The target is a bacterial tRNA/rRNA methyltransferase SpoU type domain-containing protein.

Target sequence: MVACAAMRSHVNLSHIVRTCGCFGISRVIACGAAGLHGRIARDGGLTVGLDVHRSLPPVLDRLRAEGFQLVGLEQTTHAERLFSFAFVPKTVLVVGNERTGLETDVLSRLDRVAEIPMAGLPHSLNAATSAAIAIYEYCRQHPAEGGVP

Starting antibody Fv, numbered sequentially along each chain: VH: QVQLQQSGPRLVRPSQTLSLTCAISGDSITTDGTRWSWIRQSPSRGLEWLGRTLYGSGAVNDYAVSVKSRITVNPDTSRNQFTLQLNSVTPEDTALYYCAREVQLEKGKLSWTFDYWGQGTLVTVSS VL: QSALTQPASVSGSPGQSITISCTGTSSDIGSGFGVNWYQQHPDKAPKVLLYEVSKRPSGVSSRFSGSKSGNTASLTISGLQAEDQADYHCSSHITLRVWVFGGGTKLTVL

Here is the predicted structure of the unmutated complex.
Amino acid sequence: MVACAAMRSHVNLSHIVRTCGCFGISRVIACGAAGLHGRIARDGGLTVGLDVHRSLPPVLDRLRAEGFQLVGLEQTTHAERLFSFAFVPKTVLVVGNERTGLETDVLSRLDRVAEIPMAGLPHSLNAATSAAIAIYEYCRQHPAEGGVP
Amino acid sequence: QVQLQQSGPRLVRPSQTLSLTCAISGDSITTDGTRWSWIRQSPSRGLEWLGRTLYGSGAVNDYAVSVKSRITVNPDTSRNQFTLQLNSVTPEDTALYYCAREVQLEKGKLSWTFDYWGQGTLVTVSS
Amino acid sequence: QSALTQPASVSGSPGQSITISCTGTSSDIGSGFGVNWYQQHPDKAPKVLLYEVSKRPSGVSSRFSGSKSGNTASLTISGLQAEDQADYHCSSHITLRVWVFGGGTKLTVL
């Protein structure tokens, strides 16, 4: 499952939803935006449930109570490297705002944080690109039963 | 200035419930991103984190595995305080109990610490 | 849950340097989570001495420094003073929401 902070760009959210559809991730939580464009919903291939909320913290509290591990995607001190990150099956990947990243009240709720190490320049990636890399790694670790390898 | 004032009984019988209260002044239990913990100290085990509450859509709590089946931490936003309840106590629960505030010393970093502590309450579990 | 391992006691003379170790596992200190150190004088609550392995809060002397290698963190006190006589506690995370402490080290200044 993927949960997104309020994005400045609907293009980034559209790319995340499409990536989820391609990899069989069934739920996306979005915040801040009043609605999702019909094209964005179709980018998920009608297999992605999109829920829109005002803010992340209440949603994250409910998801953790349901037994999900909350994993932020952020480059910061004490983040674990994605390459060696072992995802549990019930994971919520939490993606921050393009400019501000993950806010203090979101960070205080996370169980773990993953980062994508970068050897070159520039030292940052687009939020949707970062999410796609993390979604792929999760799905590599937890392929659907009977699905494509 | 932030102060944490503890209250509660100092003697508890085995099998009973230990209950402590931590009153907060100079800050609010509802401050975003701040977490509120109970920690105990004994000569044989040193410091031991027991659990916390975090303000949210309901009581958001985390507990140490060692006490998870017996512990409850409850916020009381109307009184700006939080409580510890530890059920079915034994003499091994005899310790100096602290409440503490958990904060990020650097905003937006994954670095929490316990910056303010209560005065401590020595609780003896004895028949 | 396992506690972090610290020596029960260390001692040193004024002006010397001493080091207190804190050893955990790959699940805590070795996992890349931060390490905190707390100083506790007799009959007082602990106070934060170091956070994020080596960072000092405002008001903490530069005589206190920290490091980490593998599953072991270290607190070094240089220019030892009588007022440094206290208990020292390390802590780390198992997850960002679950803490573990060391058993504590009593420092005696001779």

Every structure and binding outcome here comes from computation, not from experiment.

## Design 1: VH 112 and VL 32

Problem: VH Trp112 rests against target Leu107 and Ser108, and the backbone of VL Gly32 hydrogen-bonds to target His78. What happens with phenylalanine in place of Trp112 and tyrosine in place of Gly32?

Solution: The design ranks worse than the starting sequence, which remains the parent sequence. No reliable binding pose emerges, and this design cannot separate the two mutations' effects.

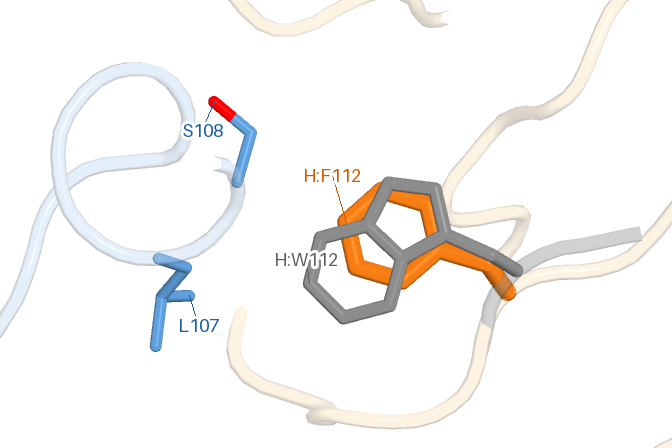
Phenylalanine in place of VH Trp112 near target Leu107 and Ser108, with the old side chain gray, the new one orange and target residues blue. Only one of the repeated predictions is pictured each time, with dashes for its possible hydrogen bonds; a bond that most other predictions lack is treated as absent in the text.

## Design 2: VH 33

Problem: VH Gly33 grazes target Thr104 and Ser108. How does leucine in place of Gly33 fare?

Solution: Predicted affinity is far lower, and glycine stays. The antibody cannot be placed with confidence. Perhaps there is no room for leucine, or the loop needs glycine's backbone flexibility.

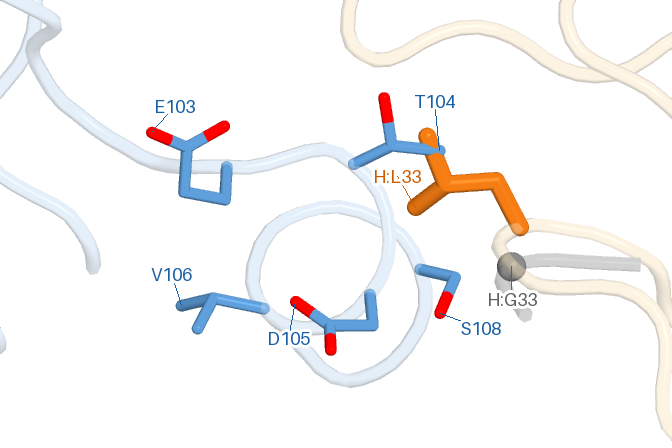
Leucine in place of VH Gly33, laid onto the parent's pose, with target Glu103, Thr104, Asp105, Val106 and Ser108.

## Design 3: VH 34 and VH 104

Problem: VH Thr34 has no consistent target contact, while VH Gln104 brushes target Thr104 and Leu107. What follows from tyrosine in place of Thr34 and leucine in place of Gln104?

Solution: This pair ranks better, and both mutations enter the parent sequence. Neither new residue contacts the target steadily, although VL Glu52 gains a hydrogen bond to target His78. The benefit may be indirect, and neither mutation can be credited alone.

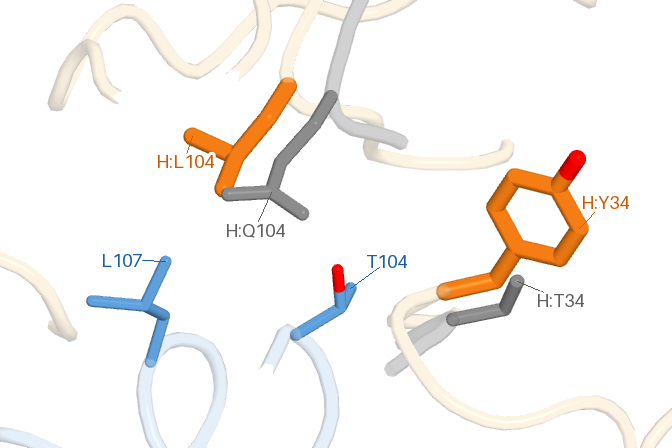
Tyrosine in place of VH Thr34 and leucine in place of VH Gln104, with target Thr104 and Leu107.

## Design 4: VH 57

Problem: VH Ser57, in CDR-H2, lightly touches target Pro58 and Asp61. What does arginine in place of Ser57 do?

Solution: It lowers predicted affinity and is dropped. Despite the nearby negative charge of Asp61, arginine finds no lasting contact, and VH Arg35 loses its hydrogen bond to the backbone of target Ser108. The long side chain may fit poorly here.

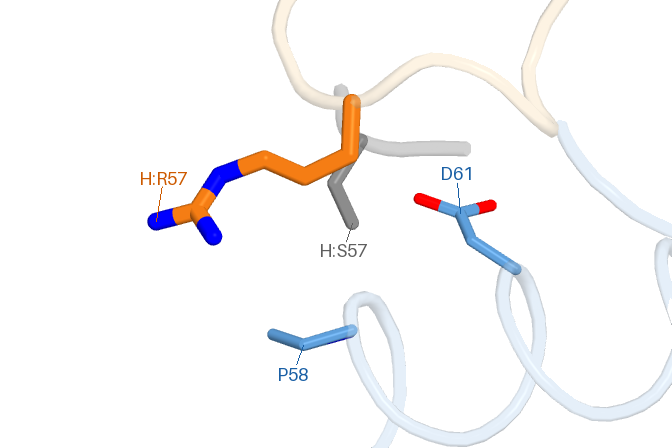
Arginine in place of VH Ser57, with target Pro58 and Asp61.

## Design 5: VH 54

Problem: VH Leu54 lies against target Arg109. How does asparagine in place of Leu54 compare?

Solution: The design ranks far worse, so leucine stays. With no trustworthy pose, the reason is uncertain, but a polar amide is probably a poor substitute for leucine's nonpolar packing along the arginine side chain.

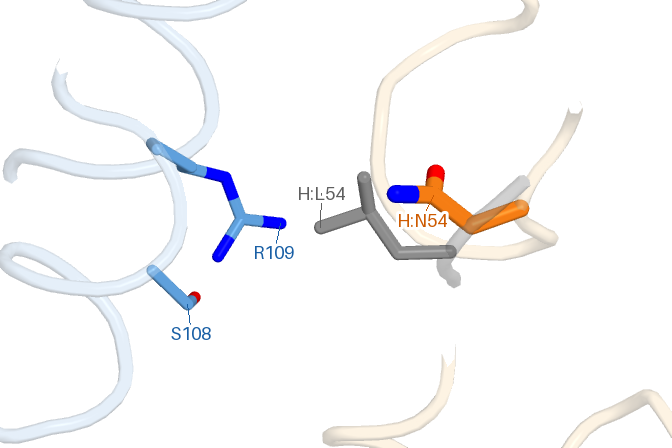
Asparagine in place of VH Leu54, with target Ser108 and Arg109.

## Design 6: VL 33

Problem: VL Phe33, in CDR-L1, only just reaches target Glu80. What comes of histidine in place of Phe33?

Solution: Predicted affinity is higher, and histidine joins the parent sequence. It hydrogen-bonds to Glu80, which likely explains the gain, since its ring offers the carboxylate a donor that phenylalanine lacks. Elsewhere, VL Arg97 gains contact with target Asp111, while VL Glu52 loses its hydrogen bond to target His78.

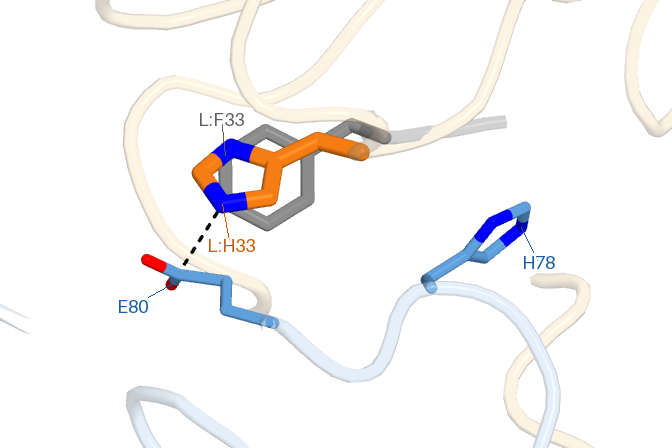
Histidine in place of VL Phe33, with target His78 and Glu80.

## Design 7: VH 57

Problem: In the updated parent sequence, VH Ser57 makes a backbone hydrogen bond to target Asp61. How does arginine in place of Ser57 fare in this setting?

Solution: It ranks far worse, and serine is retained. The hydrogen bond disappears, and arginine merely skims target Pro58 and Asp61. Both arginine designs suggest that a compact fit matters more here than an opposite charge.

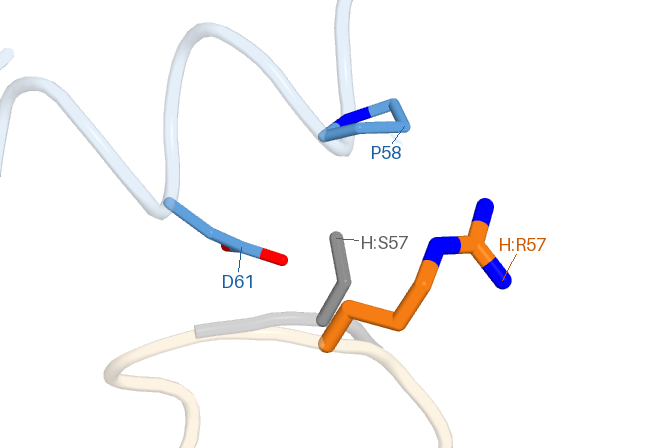
Arginine in place of VH Ser57, beside target Pro58 and Asp61.

## Design 8: VH 54

Problem: VH Leu54 still sits against target Arg109. What is the effect of tyrosine in place of Leu54?

Solution: Predicted affinity is much lower, leaving the parent sequence unchanged. Tyrosine keeps the contact, but neighboring VH Tyr55 loses its backbone hydrogen bond to Arg109, and VH Asp32 parts from target Asp105. A new salt bridge between VL Arg97 and target Asp111 does not compensate. Together with the asparagine result, this suggests a need for a medium-sized nonpolar side chain.

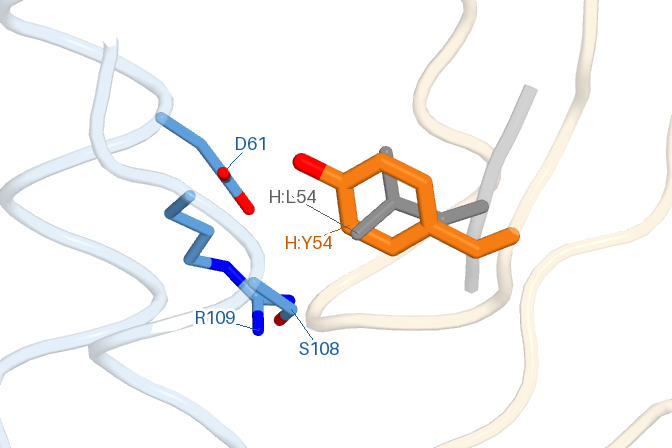
Tyrosine in place of VH Leu54, with target Asp61, Ser108 and Arg109.

## Design 9: VL 93

Problem: VL His93, in CDR-L3, makes no stable contact with the target. What happens with tyrosine in place of His93?

Solution: The design ranks better and becomes the parent sequence. Tyrosine only grazes target His78, but VL Glu52 gains a backbone hydrogen bond to that residue, VL Val53 settles against it, and VH Leu104 meets target Thr104. In exchange, His78 loses its contact with VH Leu110 and its backbone hydrogen bond with VL Gly34, and target Thr76 loses one with VH Gly108. The larger ring may act by shifting the surrounding loops.

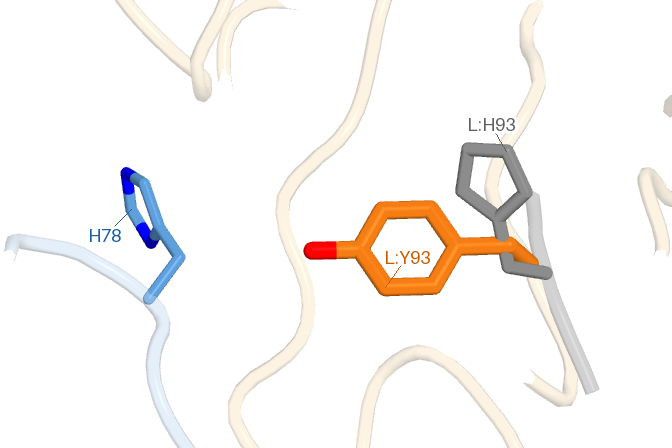
Tyrosine in place of VL His93, with target His78.

## Design 10: VH 112

Problem: VH Trp112 now leans on target Ser108. What does phenylalanine in place of Trp112 do alone?

Solution: The ranking is about the same, and tryptophan stays. Phenylalanine touches both target Leu107 and Ser108, so either aromatic ring seems adequate. This points to VL Tyr32 as the likelier liability in Design 1, although the parent sequence has since changed.

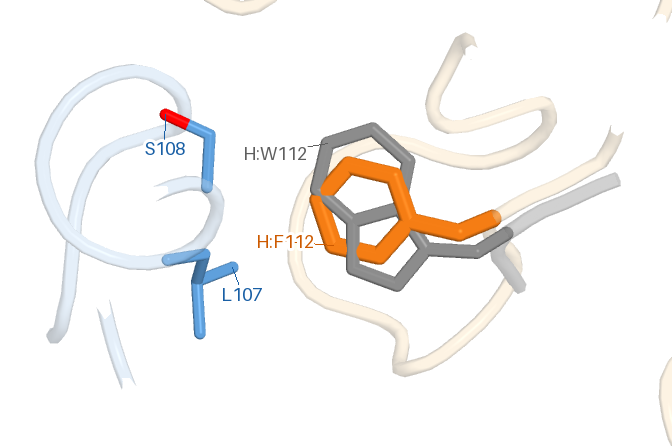
Phenylalanine in place of VH Trp112, with target Leu107 and Ser108.

## Design 11: VH 110

Problem: VH Leu110, in CDR-H3, nestles against target Thr76 and Val113. How does phenylalanine in place of Leu110 compare?

Solution: Predicted affinity is far lower, and the mutation is discarded. The ring keeps Val113 but trades Thr76 for target Leu107. VH Leu104 leaves target Thr104, and VL His33 loses both its hydrogen bond and its packing with target Glu80. The extra bulk probably disturbs how both chains sit.

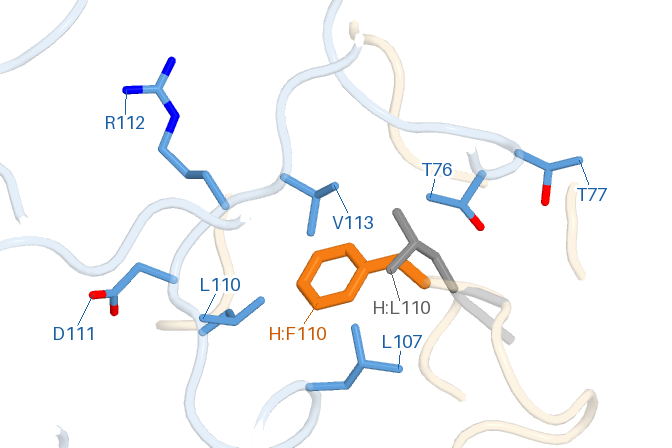
Phenylalanine in place of VH Leu110, among target residues including Thr76, Leu107 and Val113.

## Design 12: VL 33 and VL 96

Problem: VL His33 touches and hydrogen-bonds to target Glu80. VL Leu96 lies across target Leu110, Asp111 and Arg112, with a backbone-to-backbone hydrogen bond to Asp111. What follows from aspartate in place of His33 and asparagine in place of Leu96?

Solution: The pair ranks far worse, and neither mutation is kept. Aspartate loses Glu80 and just brushes target His78. Asparagine retains the backbone bond and adds hydrogen bonds to the backbone of target Leu107 and Leu110, but leucine's packing is gone. VL Arg97 gains contact with Asp111, while VL Glu52 loses its backbone bond to His78, VL Val53 leaves His78, and VH Leu104 leaves target Thr104. Repulsion from Glu80 and lost nonpolar packing could both contribute.

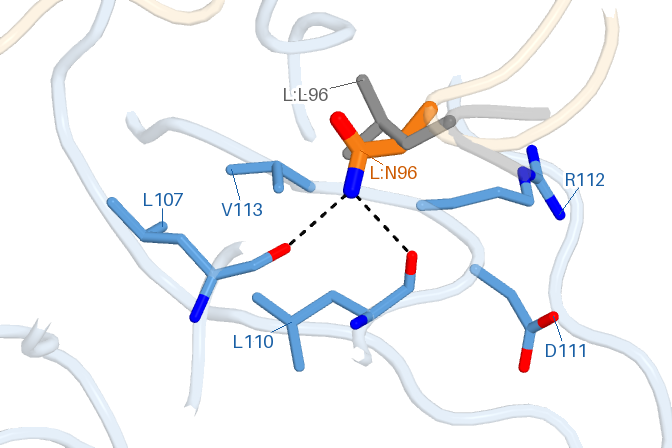
Asparagine in place of VL Leu96, with target Leu107, Leu110, Asp111, Arg112 and Val113.

## Design 13: VL 33

Problem: The parent sequence has VL His33 hydrogen-bonded to target Glu80. What does phenylalanine in place of His33, a return to the starting residue, do?

Solution: Predicted affinity is much lower, so histidine remains. Phenylalanine rests on target His78 instead of Glu80. CDR-H3 gains contacts with target Thr76 and Thr77, but VH Leu104 loses target Thr104 and Leu107, and VL Glu52 loses its backbone bond to His78. All three residues tried here fit the idea that Glu80 favors a hydrogen-bond donor.

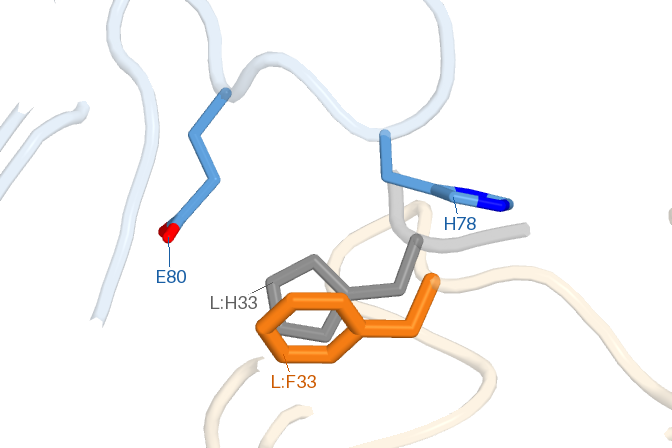
Phenylalanine in place of VL His33, with target His78 and Glu80.

## Design 14: VL 95

Problem: VL Thr95 sits against target Asp111. What comes of serine in place of Thr95?

Solution: The design ranks far worse, and threonine is kept. Serine scarcely reaches Asp111. Also lost are the packing of VH Leu104 with target Thr104, that of VL His33 with target Glu80, and the backbone bond from VL Glu52 to target His78. Threonine's methyl group may both fill the local contact and steady CDR-L3.

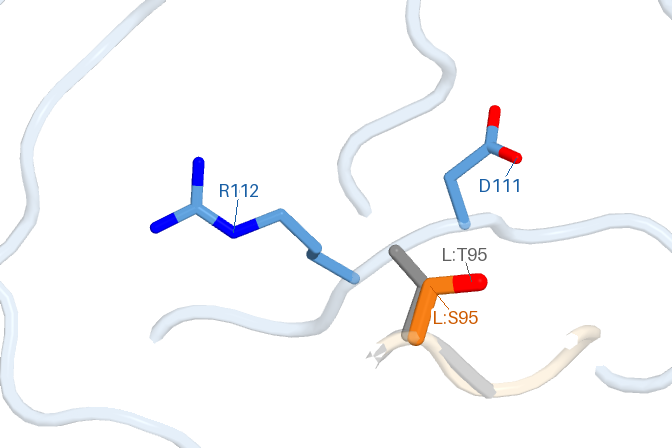
Serine in place of VL Thr95, with target Asp111 and Arg112.

## What the predictions favor

Design 9 is the best overall, ranking far better than the start, with a confidently predicted interface. It carries tyrosine in place of VH Thr34, leucine in place of VH Gln104, histidine in place of VL Phe33 and tyrosine in place of VL His93.

Final sequence: VH: QVQLQQSGPRLVRPSQTLSLTCAISGDSITTDGYRWSWIRQSPSRGLEWLGRTLYGSGAVNDYAVSVKSRITVNPDTSRNQFTLQLNSVTPEDTALYYCAREVLLEKGKLSWTFDYWGQGTLVTVSS VL: QSALTQPASVSGSPGQSITISCTGTSSDIGSGHGVNWYQQHPDKAPKVLLYEVSKRPSGVSSRFSGSKSGNTASLTISGLQAEDQADYHCSSYITLRVWVFGGGTKLTVL

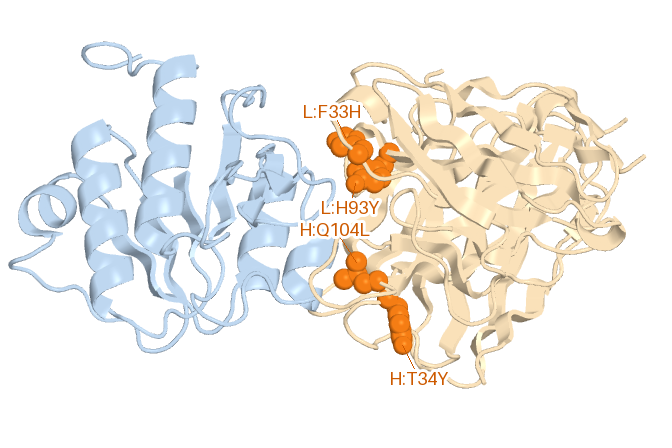
The whole final complex, with the target pale blue, the binder pale orange and side chains that differ from the start as orange spheres.

The modelled interface centers on the target stretch from Thr104 to Val113. Against it, the predictions favor leucine's size and nonpolar surface at VH 54, VH 110 and probably VL 96, threonine at VL 95, and either tryptophan or phenylalanine at VH 112. VH Leu104 adds packing, though it is only tested together with VH Tyr34. VH Arg35 and VL Arg97 hydrogen-bond to the target backbone here, and VH Asp62 forms a salt bridge with target Arg64, but these three are never varied.

Near target His78 and Glu80, the predictions favor a hydrogen-bonding histidine at VL 33 and tyrosine at VL 93. Small residues are preferred at VH 57, beside target Pro58 and Asp61, as well as at VH 33 and possibly VL 32.

The predictions argue against leucine at VH 33, arginine at VH 57, aromatic bulk at VH 54 or VH 110, asparagine at VH 54, serine at VL 95, and giving up the hydrogen bond to target Glu80.